# Antibody Fv variants against a Micromonosporaceae acyl carrier protein

The target was an acyl carrier protein from Micromonosporaceae.

Target sequence: MPQETSAARLRALAAEVFEVQPEEVTDRASFYEDLGVDSLQKVELVVRIERQLGVKLTDDEAAGMRDIGDAFAVLRSRGLSVGP

Starting Fv, numbered sequentially along each chain: VH: QVQLVESGGGVVRPGRSLRLSCAASGFTFSDDDMNWVRQAPGKGLEWVAYINYNSFFKYYRDSVKGRFTISRDDSKNTLYLQMNSLRTEDTAVYYCARESPPRFFGVRLADVMDVWGLGTTVTVSS VL: DIVMTQSPLSLSVTPGEPASISCRSSQSLLRVFGINYLDWYLQKPGHSPQLLIYLASNRASGVPDRFSGSGSGTEYTLKISRVEAEDVGVYYCMQNVIFRLTFGQGTKLEIK

Structure prediction before any mutation:
Amino acid sequence: MPQETSAARLRALAAEVFEVQPEEVTDRASFYEDLGVDSLQKVELVVRIERQLGVKLTDDEAAGMRDIGDAFAVLRSRGLSVGP
Amino acid sequence: QVQLVESGGGVVRPGRSLRLSCAASGFTFSDDDMNWVRQAPGKGLEWVAYINYNSFFKYYRDSVKGRFTISRDDSKNTLYLQMNSLRTEDTAVYYCARESPPRFFGVRLADVMDVWGLGTTVTVSS
Amino acid sequence: DIVMTQSPLSLSVTPGEPASISCRSSQSLLRVFGINYLDWYLQKPGHSPQLLIYLASNRASGVPDRFSGSGSGTEYTLKISRVEAEDVGVYYCMQNVIFRLTFGQGTKLEIK
């Protein structure tokens, strides 16, 4: 039984993994270019998203995820409710 | 020395409540996710509940959902399990377990239950 | 829920001989980056469980190299190359890919 997750909770998760403030994680803030995220931090975020939300991501979806907006789009494509 | 010590177990009648505590020492408790795992007499291990380090995510096995509440107080280095409406099938030894990232070759891919407490016994009987 | 099925449920081994325990999952535990989320635990008599193997094949700290894990997807194996008396206990596999986390039934290892 999947747990629904709000956008604020996902931003908070990303902010912690990336060691930035939640308000810095805007929908179009690039992980690498705007937030200074390294590849290991992105891997950690992808793993946390899968575990906390009980979803499967493809390698292409994981590799192509450039910002948190991409993450929301993938989750919505899985039928998960991603709130405001 | 890293250590987890459970307390609060006992013998109670069905429908009553108990609160389990898990006291942590020897590590930075506020960094780590925590689990409760139980084992009925003569039976295998059964996961009960999980809480992440900042309490944003909590999960429960279906049979305890709505009756049990996991929580943590980082200022006291203590994990809790509030168990309401206890049933005979809740009879078990309850372990708390720390999840932390294992280290291997520069990659942190998952948290694992690497430290377990000694357990506290809950008996629910008429 | 992902059902974890172990075989055998009981194993009796002569000291110095190998042992092998299988764990099967009802759904694949393989996730992105080729990671298999299968952990093994040992519970020695009278003790709490201890982590033995994580992510299918990685030994936890302090675990002797006679223990090895392998497998992918839905099939996993724990092997002990030479069983010693201290290895007696119950071995559990656990999936750590989705909540609700689930254990196998356990495999009791005894010395003949």

Every structure and binding effect described here was predicted by computation, not measured.

1. The first round tried light R100P, at a CDR-L3 arginine that only grazed target M1. Predicted binding was reduced, and the starting design remained the running best. The proline could not be placed reliably, so contacts offered no explanation, though its rigid backbone may have distorted the loop.

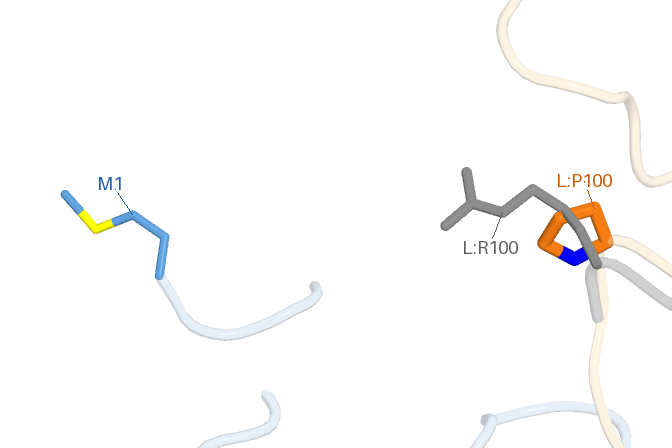
Light R100P with target M1, showing the old side chain in gray, the new one in orange and the target in blue. The close-ups each come from a single predicted structure, whose polar contacts are dashed; the text follows the consensus of the predictions, so the two can differ.

2. Heavy F56L + light F99I changed two aromatic residues. In CDR-H2, heavy F56 lay against target A12 and hydrogen-bonded through its backbone to target R9; in CDR-L3, light F99 rested on target R51. The pair improved predicted binding and was carried forward. Heavy L56 kept the backbone bond and leaned on target R9, while light I99 kept its packing and added a backbone-to-backbone hydrogen bond with target R51. CDR-L1 contacts also shifted, with light R31 gaining a salt bridge to target E50. The smaller side chains may have let the loops settle better, but neither substitution was tested alone.

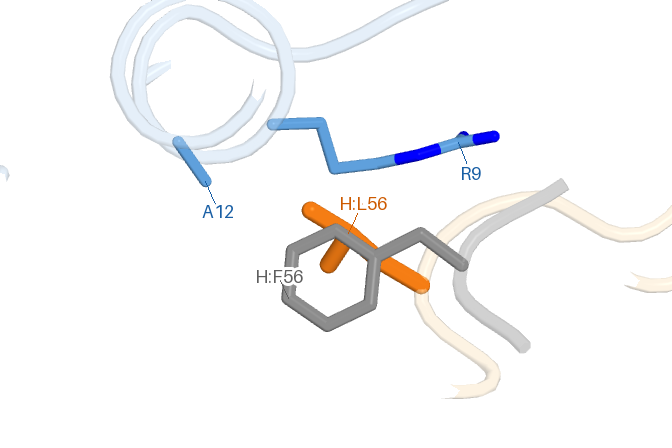
Heavy F56L with target R9 and A12.

3. Heavy L56I replaced the leucine that packed against and hydrogen-bonded to target R9. Predicted binding was essentially unchanged, and leucine stayed. Isoleucine touched target A12 instead and lacked the backbone bond, suggesting that this position tolerated more than one aliphatic fit.

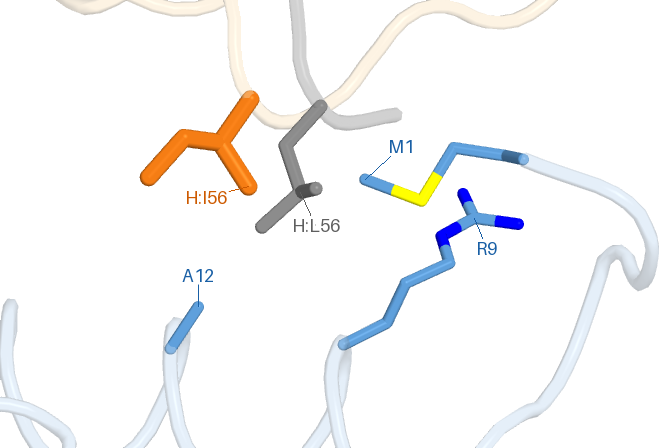
Heavy L56I with target M1, R9 and A12.

4. Next came heavy Y59T + light I99E. Heavy Y59, in CDR-H2, lay against target Q3 and Q52 and hydrogen-bonded to the latter's side chain and backbone, while light I99 held target R51. Predicted binding was greatly reduced, and both substitutions were dropped. Neither new residue could be positioned with confidence. Losing the tyrosine's reach or putting a charge at a packing site could each have been costly, but their effects could not be separated.

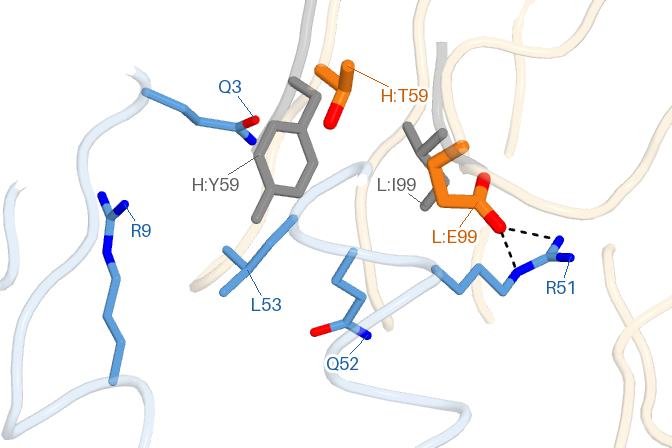
Heavy Y59T + light I99E with target Q3, R9, R51, Q52 and L53.

5. Heavy R108Y replaced a CDR-H3 arginine that formed a salt bridge with target E44 while sitting near the like charge of target R48. This sharply reduced predicted binding, so arginine was kept. Tyrosine lay against both of those helix residues, and light V32 lost contact with target V43. The arginine's charge pairing probably outweighed any repulsion, and a neutral ring could not replace it.

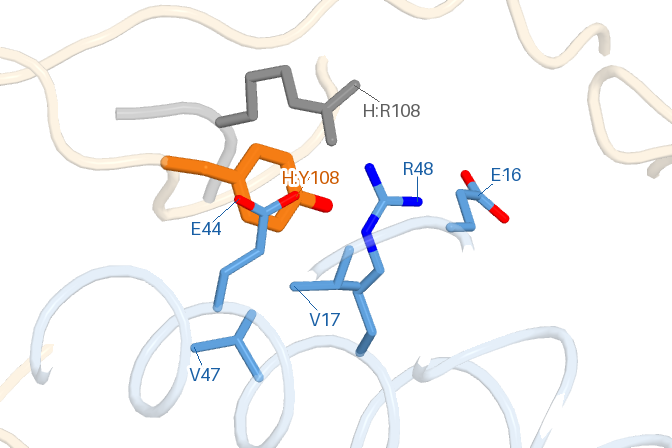
Heavy R108Y with target E16, V17, E44, V47 and R48.

6. Heavy Y59L changed only the tyrosine that contacted target Q3 and Q52. Against the running best, predicted binding was reduced, and tyrosine stayed. Leucine made no lasting target contact, and heavy Y50 lost its hydrogen bond to target Q52. New contacts from light N96 and I99 did not compensate. The polar network around target Q52 likely needed the tyrosine's length and hydroxyl.

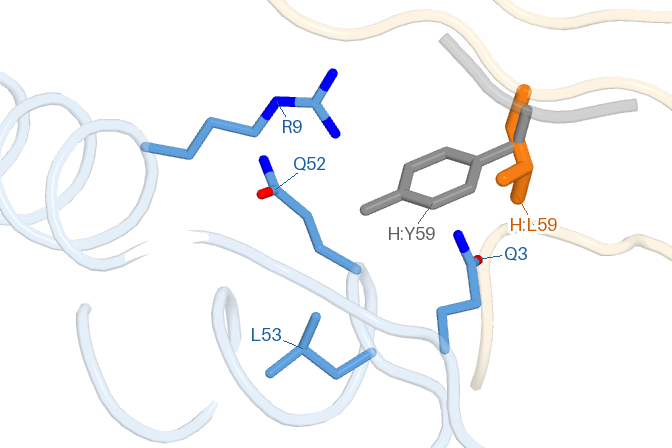
Heavy Y59L with target Q3, R9, Q52 and L53.

7. Light I98S altered the CDR-L3 residue covering target G54, in a loop just past a helix. The substitution reduced predicted binding and was discarded. Serine only brushed target R51, and CDR-L1 contacts rearranged, costing light R31 its salt bridge to target E50. Glycine leaves its backbone open to a bulky neighbor, and serine was probably too small and polar to cover it.

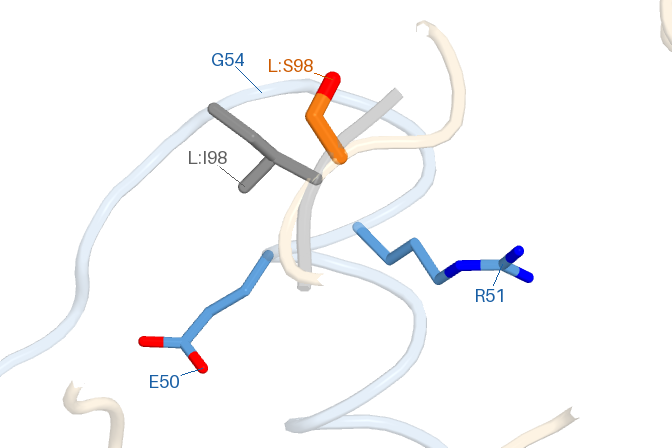
Light I98S with target E50, R51 and G54.

8. Heavy Y53H exchanged a CDR-H2 tyrosine that both touched and hydrogen-bonded to target E16. Predicted binding improved, making this the running best. Histidine preserved both interactions. Nearby, heavy Y50 gained packing against target Q52, while heavy Y59 lost its bond to that side chain. A compact hydrogen-bond donor may have fitted the glutamate better, although the contacts did not clearly explain the gain.

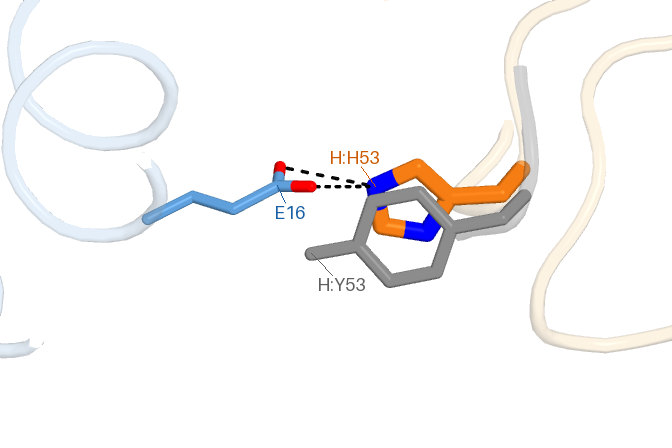
Heavy Y53H with target E16.

9. In light F33L + light N96W, the CDR-L1 phenylalanine had covered target L40 and V43, and the CDR-L3 asparagine had hydrogen-bonded to target R51. Predicted binding was strongly reduced, and neither substitution was retained. Leucine reached only target V43, and tryptophan lay against target R51 without the hydrogen bond, although heavy D111 gained a salt bridge to that arginine. Thinner hydrophobic cover, the missing bond or the tryptophan's bulk could have been responsible.

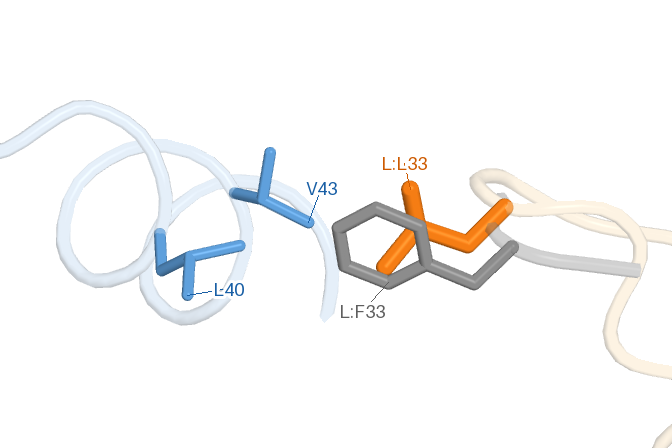
Light F33L with target L40 and V43.

10. Light I98P returned to the isoleucine over target G54. With predicted binding reduced, the running best stood. Proline had no consistent target contact, and the salt bridges from heavy E99 to target R51 and from light R31 to target E50 disappeared, despite some new packing elsewhere. As with serine, uncovering the glycine seemed to unsettle neighboring interactions.

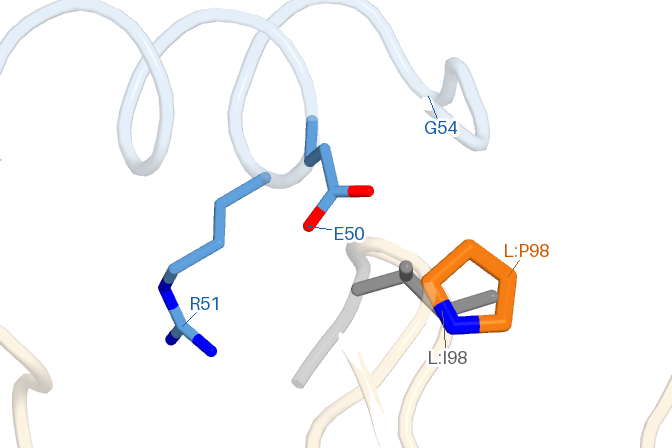
Light I98P with target E50, R51 and G54.

11. Light V97W enlarged a CDR-L3 valine that scarcely reached target R51. It left predicted binding about unchanged and was not carried forward. Tryptophan hydrogen-bonded to target E50 and rested on target K56, while light R31 gained a bond to the backbone of target L57. The cost of accommodating the large ring may have offset these additions.

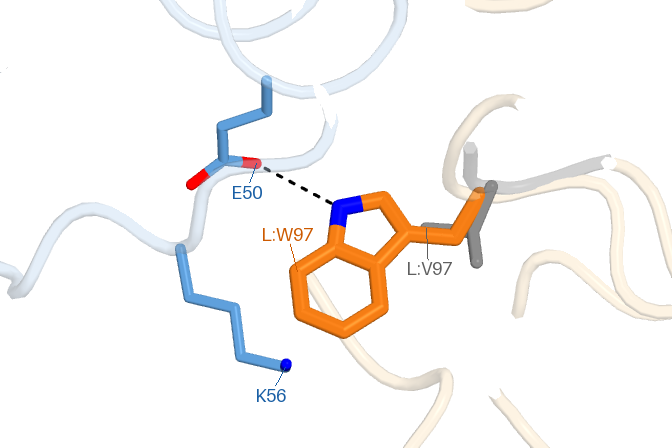
Light V97W with target E50 and K56.

12. Heavy K58I replaced a CDR-H2 lysine that had no persistent contact with the target. The result was improved predicted binding, and isoleucine joined the running best. It made only a glancing contact with target M1, too little to explain the effect. Possibly the β-branched side chain steadied the segment carrying heavy F57 and Y59, or removing a positive charge helped.

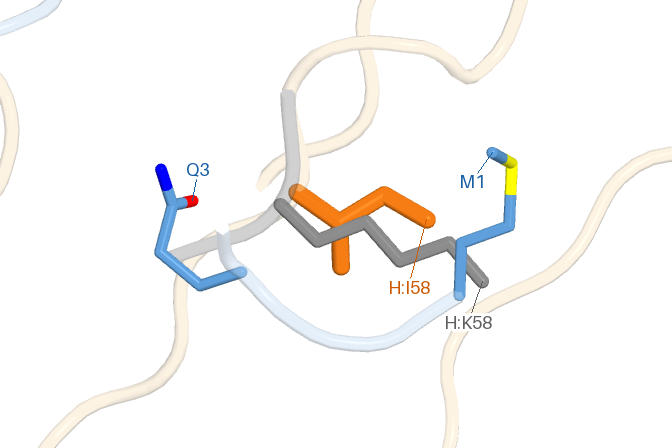
Heavy K58I with target M1 and Q3.

13. This round combined heavy D32Y + light V97W. The CDR-H1 aspartate had no stable target contact, and the valine lightly touched target E50 and R51. Predicted binding was reduced, so both were set aside. Tyrosine did not engage the target either, and tryptophan met target K56 without its earlier hydrogen bond. Packing was lost at target L40, V43 and E44, though some was gained at target V46. The neutral result in round 11 cast suspicion on heavy D32Y, but the running best had changed since then, leaving the cause uncertain.

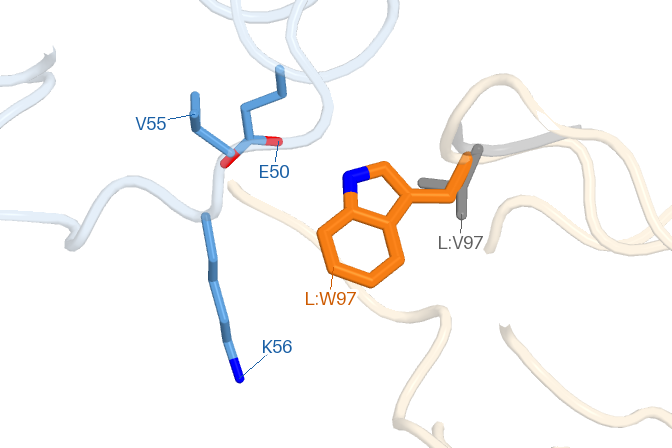
Light V97W with target E50, V55 and K56.

14. Heavy L109V shortened a CDR-H3 leucine that lay against target E44. Predicted binding was reduced, and leucine remained. Valine only skimmed target V47, and was probably too short to reach the glutamate's aliphatic stem.

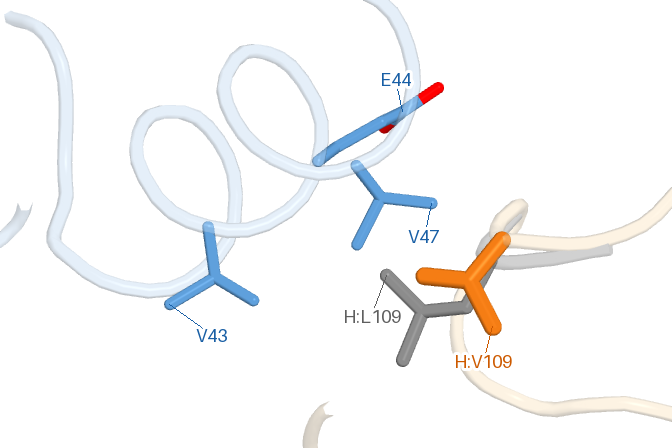
Heavy L109V with target V43, E44 and V47.

15. Heavy F57Y added a hydroxyl to the CDR-H2 ring nestled among target R9, L13 and Q52. Predicted binding was reduced by a large margin, and phenylalanine was kept. Tyrosine hydrogen-bonded to the backbone of target R9 but lost contact with target L13, and heavy L109 came away from target E44. The hydroxyl likely displaced the ring from a snug, partly hydrophobic site.

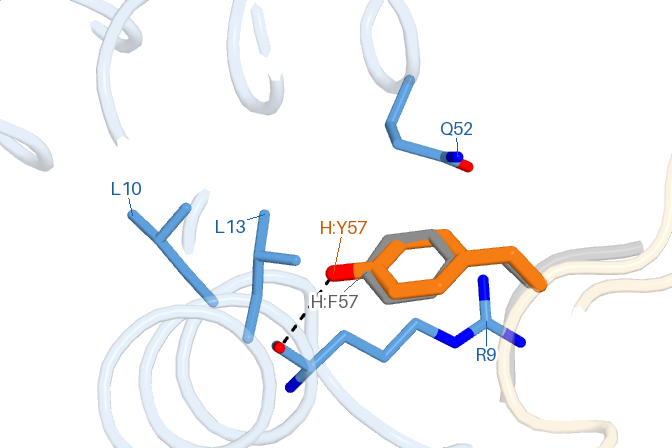
Heavy F57Y with target R9, L10, L13 and Q52.

The best design overall came from round 12 and carried heavy Y53H + heavy F56L + heavy K58I + light F99I. Its predicted binding was greatly improved over the start, and its interface was modelled with confidence.

Final Fv: VH: QVQLVESGGGVVRPGRSLRLSCAASGFTFSDDDMNWVRQAPGKGLEWVAYINHNSLFIYYRDSVKGRFTISRDDSKNTLYLQMNSLRTEDTAVYYCARESPPRFFGVRLADVMDVWGLGTTVTVSS VL: DIVMTQSPLSLSVTPGEPASISCRSSQSLLRVFGINYLDWYLQKPGHSPQLLIYLASNRASGVPDRFSGSGSGTEYTLKISRVEAEDVGVYYCMQNVIIRLTFGQGTKLEIK

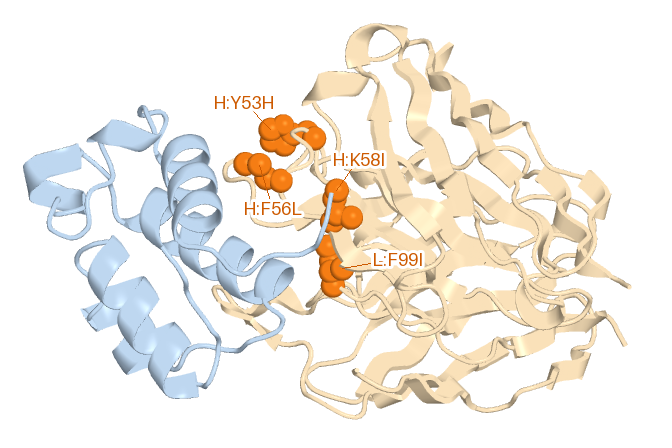
The whole final complex, with the target in pale blue, the binder in pale orange and side chains that differ from the start as orange spheres.

In CDR-H2, the predictions favored phenylalanine at heavy 57 against target R9, L13 and Q52, histidine at heavy 53 for target E16, and tyrosine at heavy 59, which shared target Q52 with heavy Y50. Heavy 56 accepted leucine or isoleucine, and heavy 58 did better with isoleucine than lysine.

Along the target helix from L40 to L53 and the loop beyond it, they favored arginine at heavy 108, leucine at heavy 109 and isoleucine at light 98. The best model also held target R51 with heavy E99, light N96 and light I99, paired heavy D111 with target R48 and light R31 with target E50, and covered target L40 and V43 with the hydrophobic heavy V107, light V32 and light F33. None of these was varied on its own.

The predictions argued against a hydroxyl on the heavy 57 ring, tyrosine at heavy 108, shorter side chains at heavy 59, heavy 109 or light 98, and proline at light 98 or 100. Added contacts did not by themselves improve predicted binding, particularly when they came at the expense of existing packing or salt bridges.